# Fitting a nanobody to a helical face of an HMA domain

Binding a helical surface is a problem of mixed chemistry: nonpolar side chains favor burial, while charged groups and exposed backbone need water or a polar partner. The target here, an HMA domain-containing protein from Mageeibacillus indolicus, presents both kinds of surface.

Target sequence: MSLFGIKPNNNKYEITLHVKGMMCSHCEAMVNKALDVIPGIISHSAAAATGEVRIIAGEVLSEEMLAGAVTGLGYQLIDYQIRKL

Starting nanobody: EVQLVESGGGLVQAGESLRLSCAASGSISNINITGWYRQPPGKQREGVAAILYNGIAGYAESVKGRFAISKANAKNTVYLQMNSLRPEDTAVYYCKVLAGSDLYWGQGTQVTVSS

Modelled complex:
Amino acid sequence: MSLFGIKPNNNKYEITLHVKGMMCSHCEAMVNKALDVIPGIISHSAAAATGEVRIIAGEVLSEEMLAGAVTGLGYQLIDYQIRKL
Amino acid sequence: EVQLVESGGGLVQAGESLRLSCAASGSISNINITGWYRQPPGKQREGVAAILYNGIAGYAESVKGRFAISKANAKNTVYLQMNSLRPEDTAVYYCKVLAGSDLYWGQGTQVTVSS
Repeated sequence: MSLFGIKPNNNKYEITLHVKGMMCSHCEAMVNKALDVIPGIISHSAAAATGEVRIIAGEVLSEEMLAGAVTGLGYQLIDYQIRKL
Repeated sequence: EVQLVESGGGLVQAGESLRLSCAASGSISNINITGWYRQPPGKQREGVAAILYNGIAGYAESVKGRFAISKANAKNTVYLQMNSLRPEDTAVYYCKVLAGSDLYWGQGTQVTVSS
């Protein structure tokens, strides 16, 4: 209906992090627990074998916040990439 | 083991403010991240705000500019200042903490915003 000027917000973003120091499944679990606290995340996964963390979010999440989250666990953020889906 | 106690909820009119507190006690180790979540009536629990150990904060889009998260490290307490409240902010509000290697939840505090 042309009378409805309201559109749903369907923005999704894929954020890919490369994290140094994540060496085992326990490290994956710790990263996933930290991401569980951050608002705006739809899904996430961490892979110790590659150091890759993949996040689907409904909004842009800053590199600074994500770097702080992994640094707080004792890991280091090496790379941050974001693209709109 | 960490215990979390939320307080500061209540019934308010639209446009008013409330300040929630989440106090941590017990065997407190490194608190990495504290977040606030809410569960509106009949809906799934959703993230509201989070604050890192170094003070960096993030917010859900629906509350940006109205809510502010802060912490008092000496008291192991995190606050959520909720301004310009709307009826859709009505929910049970929970704090969530990553401390050491474990996640902890509070019991929740009810916030009701009438029109």

All structures and binding outcomes here are computed, not measured. Numbering runs sequentially along each chain, without an antibody scheme. Every mutation is in the binder and is made on the working design, the best so far.

## 1. Y53E and Y59W

In CDR2, Y53 rests on target G72, while Y59 only grazes target P39 and E59. The bottom line on this pair is essentially unchanged predicted binding, and neither is kept. E53 finds no steady partner and W59 stays peripheral, suggesting that the Y53 contact is dispensable here.

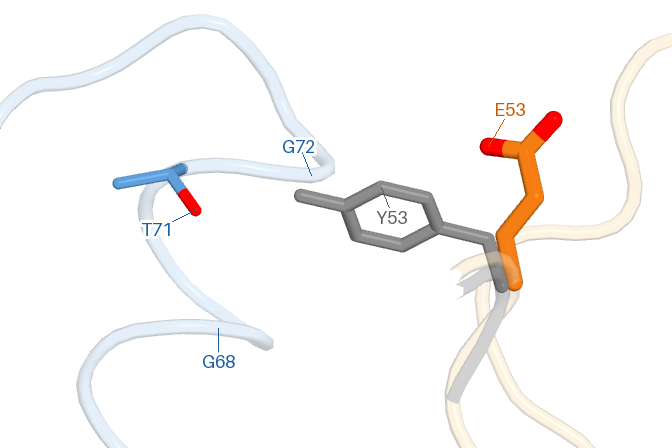
Y53E near target G68, T71 and G72, with the old side chain gray, the new one orange and target residues blue. Dashes in these pictures mark polar contacts in a single prediction; the text counts only contacts that most of the models share.

## 2. I33K and Y59R

I33 in CDR1 lies against target A34 and V37; Y59 is at the margin. After I33K and Y59R, the binder is expected to bind far more loosely, so both are dropped. No reliable pose emerges. Burying lysine in a nonpolar patch is a plausible cause, though R59 may contribute.

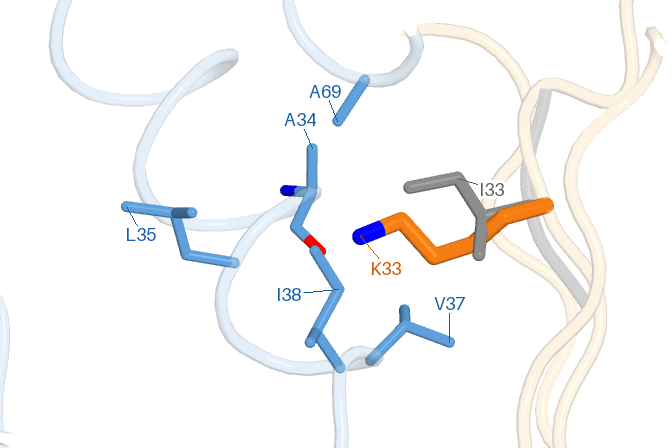
I33K laid onto the earlier pose, with target A34, L35, V37, I38 and A69.

## 3. A57N and L98S

A57 in CDR2 brushes target M65, and L98 in CDR3 sits against target K33 and A34. Grafting these mutations onto the working design loosens its predicted grip, and they are discarded. N57 remains marginal, while S98 only skims target A34 and L73. Lost leucine packing may explain the decline.

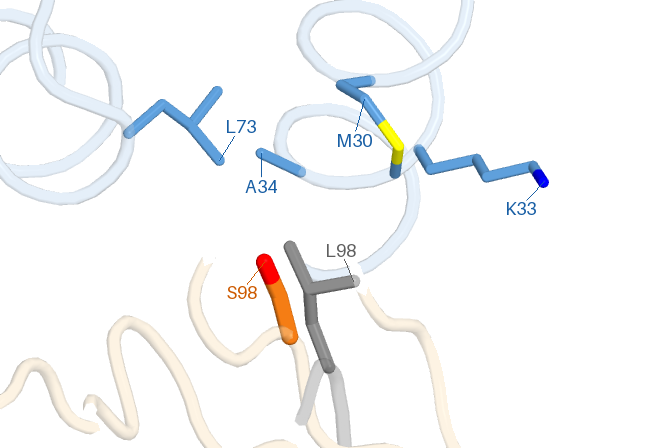
L98S with target M30, K33, A34 and L73.

## 4. N30R and S101E

N30 in CDR1 has no steady partner. S101 in CDR3 touches target M30 and forms a backbone hydrogen bond with target K33. Carrying both mutations, the binder is predicted to be stronger, and it becomes the working design. E101 keeps those contacts and adds a hydrogen bond to target H26, while R30 remains unengaged. Glutamate's longer reach is the likelier explanation, though the pair does not isolate it.

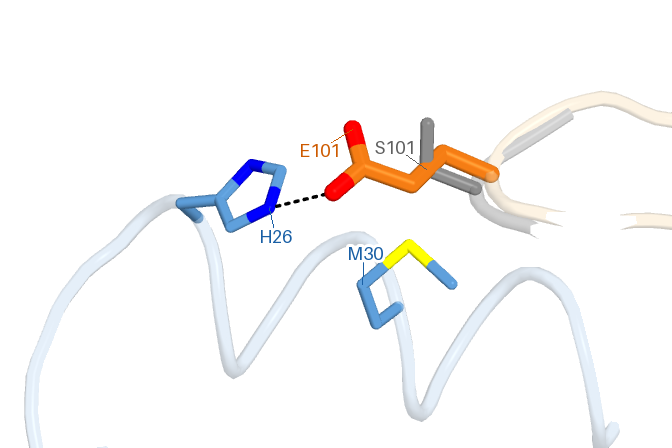
S101E with target H26 and M30.

## 5. I56M and G100Q

I56 in CDR2 leans on target E64 and M65; G100 in CDR3 grazes target M30. Engineered into the working design, these mutations weaken modelled binding and are set aside. Both new residues touch the same partners as before, so the contacts do not explain the loss.

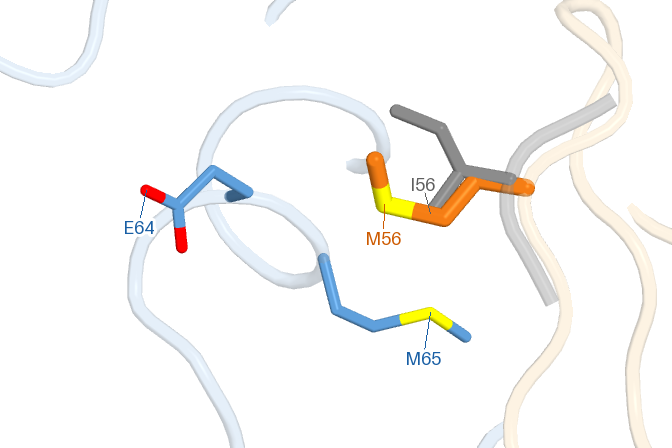
I56M with target E64 and M65.

## 6. A50E and I56R

A50 in CDR2 meets target V37, and I56 lies against target E64 and M65. The predicted result is much poorer binding, so neither mutation stays. The model finds no dependable arrangement. Both introduce long, charged side chains where nonpolar ones packed, and either could be costly to bury.

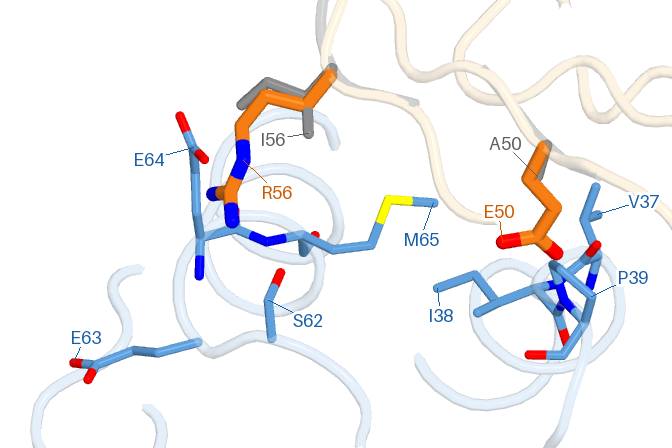
A50E and I56R laid onto the earlier pose, with target V37, I38, P39 and S62 through M65.

## 7. I56V

This mutation removes one carbon from the side chain contacting target E64 and M65. After I56V, the binder is expected to bind about as before, and the working design stands. Valine keeps both contacts, so the extra carbon appears unnecessary.

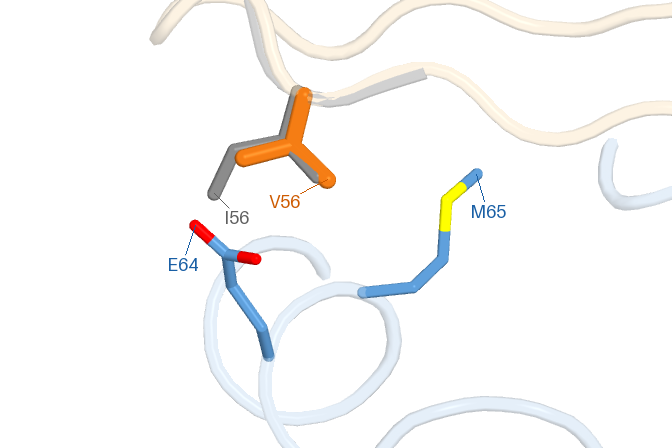
I56V with target E64 and M65.

## 8. L52F and N54L

In CDR2, L52 nestles against target M65, G68 and A69, while N54 brushes target G68. Adding this pair greatly loosens the computed grip, and it is rejected. No convincing complex forms in the model. A rigid ring may not fit where leucine approaches the helix so closely, but L54 could also be responsible.

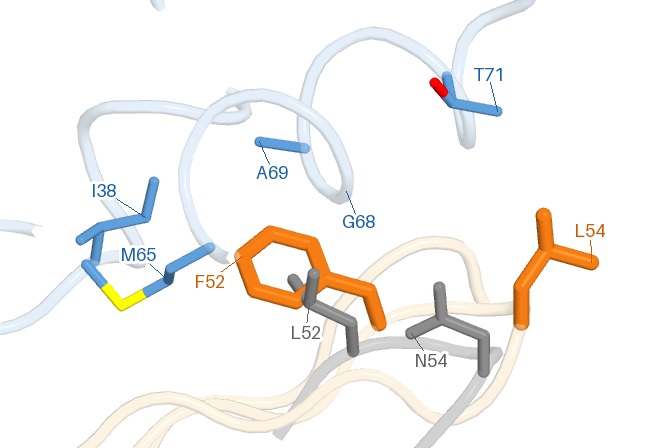
L52F and N54L with target I38, M65, G68, A69 and T71.

## 9. N32L

N32 in CDR1 initially hydrogen-bonds to the backbone of target G72, but in the working design it only skims G72 and L73. With N32L, the binder is predicted to be stronger, and the mutation is carried forward. Leucine packs against both residues, probably suiting this nonpolar spot better than an amide. Binder Y53 also gains a hydrogen bond to the backbone of target G68, and binder K96 gains packing against target D36 and V37.

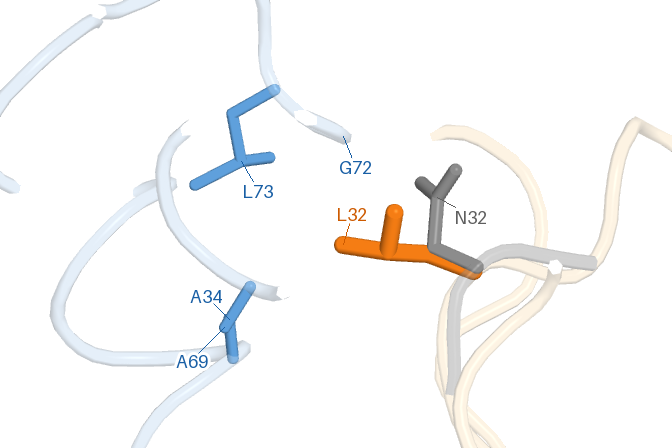
N32L with target A34, A69, G72 and L73.

## 10. L52K and Y59N

L52 covers target M65, G68 and A69, whereas Y59 hardly reaches target P39 and E59. Built into the working design, these mutations sharply weaken predicted binding and are abandoned. The pose becomes uncertain. Together with variant 8, this suggests that position 52 is particular about shape and polarity, although neither variant changes it alone.

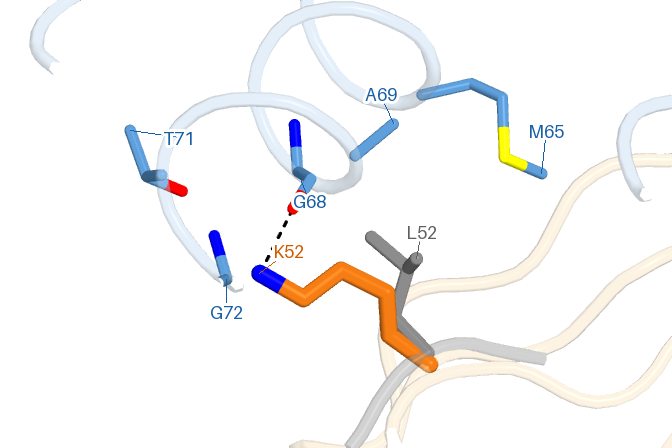
L52K with target M65, G68, A69, T71 and G72.

## 11. A50I

A50 now sits in light contact with target V37, I38, P39 and M65. The verdict on A50I is poorer predicted binding, so alanine stays. Isoleucine packs against target I38, P39 and M65, but the pose shifts: binder L32 leaves target G72 and L73, and binder Y37 loses its packing on target V37. The added bulk seems to displace better contacts than it creates.

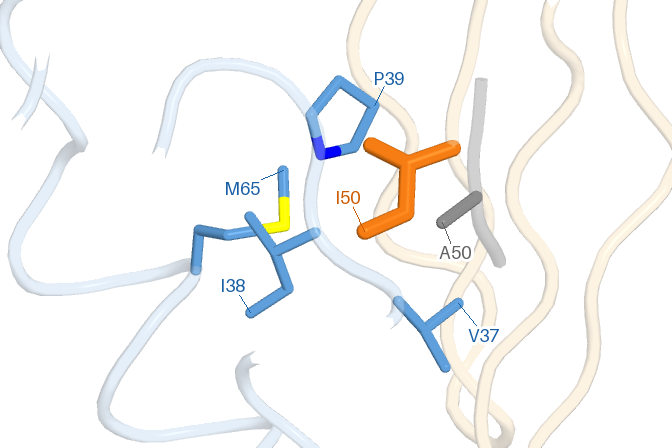
A50I with target V37, I38, P39 and M65.

## 12. E101S and L103I

In CDR3, E101 hydrogen-bonds to target H26, and L103 rests on target K33. After both mutations, the binder is expected to bind more loosely, and neither is retained. S101 keeps its contacts with target M30 and K33 but loses H26, while I103 still meets K33. This supports a role for the glutamate, though isoleucine's different branching may matter too.

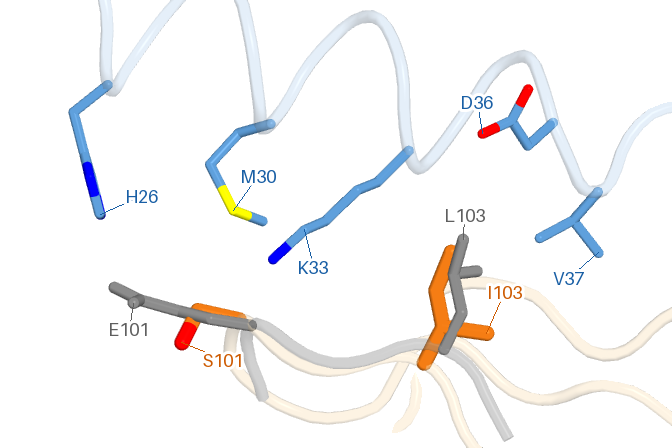
E101S and L103I with target H26, M30, K33, D36 and V37.

## 13. D102E

D102 in CDR3 only just reaches target K33. Introducing D102E leaves the modelled grip about the same, and it is not adopted. The longer side chain does form a salt bridge with K33, but the cost of shedding water and ordering flexible side chains may cancel the gain.

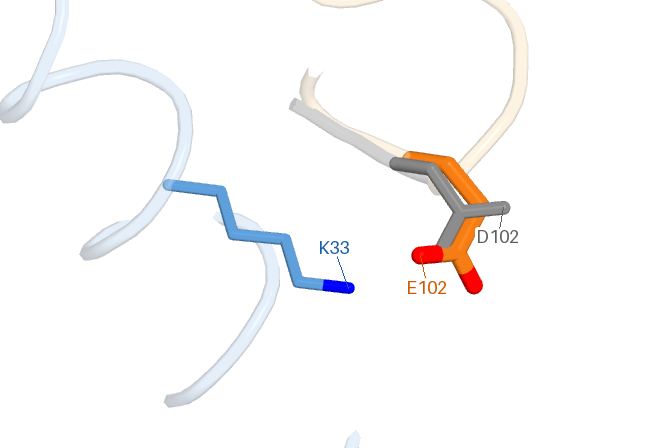
D102E with target K33.

## 14. I56V and G58S

I56 contacts target E64 and M65, and nearby G58 grazes target P39 and M65. Carrying this pair, the binder is predicted to be stronger, making it the new working design. V56 keeps both partners, S58 settles against target M65, and binder E101 adds packing on target H26. Since I56V alone was neutral in an earlier background, serine probably supplies the gain by filling a small gap.

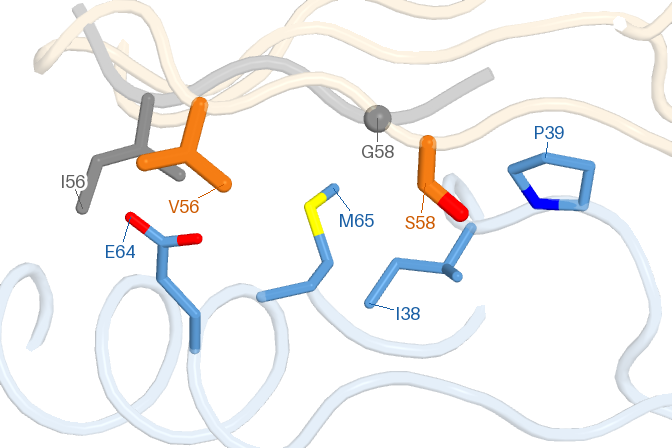
I56V and G58S with target I38, P39, E64 and M65.

## 15. I33T and T34A

In CDR1, I33 now lies against target V37 and I38, while T34 brushes V37. Engineered into the working design, these mutations greatly weaken predicted binding and are dropped. T33 keeps V37 but loses I38, and A34 stays marginal. Binder L32 loses its packing, and binder R30 loses a hydrogen bond it had acquired to the backbone of target G72. The smaller side chains may no longer hold the loop in place.

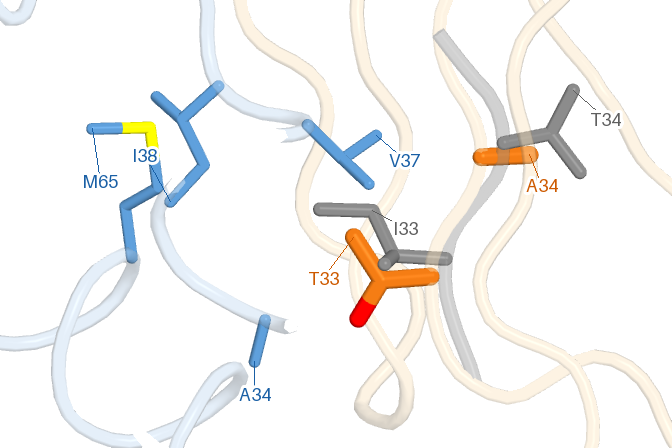
I33T and T34A with target A34, V37, I38 and M65.

## 16. G35L and L103V

G35 in CDR1 barely meets target V37, and L103 rests on target K33. The predicted outcome is far poorer binding, so both are discarded. L35 presses against target V37 and P39, V103 loses K33, and the pose shifts. Framework Y37 loses its hydrogen bonds to the backbone of target D36 and V37. Crowding at position 35 is plausible, but the shorter valine may share the blame.

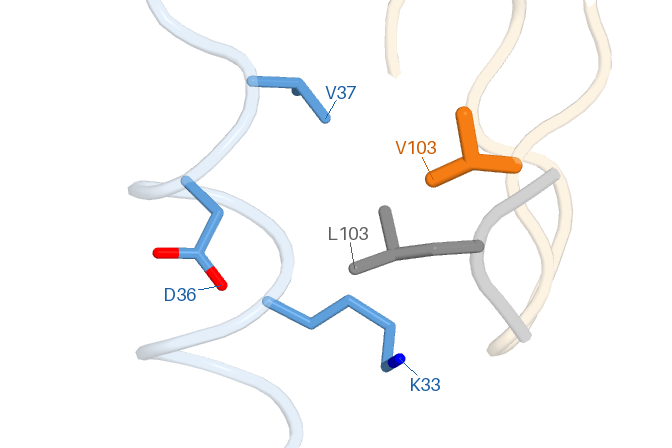
L103V with target K33, D36 and V37.

## What the predictions favor

The best design is variant 14, which carries N30R, N32L, I56V, G58S and S101E. It has a confidently modelled interface and is predicted to bind far better than the start.

Final nanobody: EVQLVESGGGLVQAGESLRLSCAASGSISRILITGWYRQPPGKQREGVAAILYNGVASYAESVKGRFAISKANAKNTVYLQMNSLRPEDTAVYYCKVLAGEDLYWGQGTQVTVSS

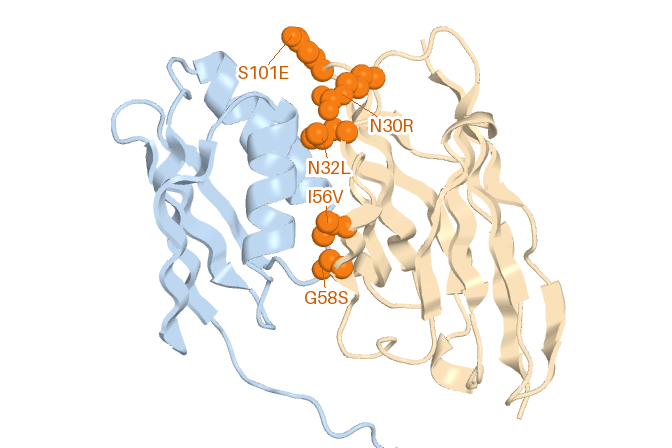
The final complex, with the target pale blue, the binder pale orange and side chains that differ from the start as orange spheres.

The predictions favor a closely fitted nonpolar center. Binder I33 covers target V37 and I38, L52 covers M65, G68 and A69, L32 covers G72 and L73, and L98 covers M30, K33 and A34. Binder L103 adds packing on target K33. Beside target M65, position 56 accepts valine or isoleucine, and serine appears to suit 58.

Polar groups appear most useful where they meet a specific partner. Binder Y37 and K96 hydrogen-bond to the target backbone around D36, although neither is mutated here, and glutamate at 101 reaches target H26. The added salt bridge to target K33 brings no predicted benefit.

The changes to avoid are extra bulk at binder position 50 and, judging from paired mutations, bulk at 35 or 52, charge at 33, 50, 52 or 56, and smaller polar residues at 33 or 98. In these models, a new contact helps little if it pushes the rest of the interface out of place.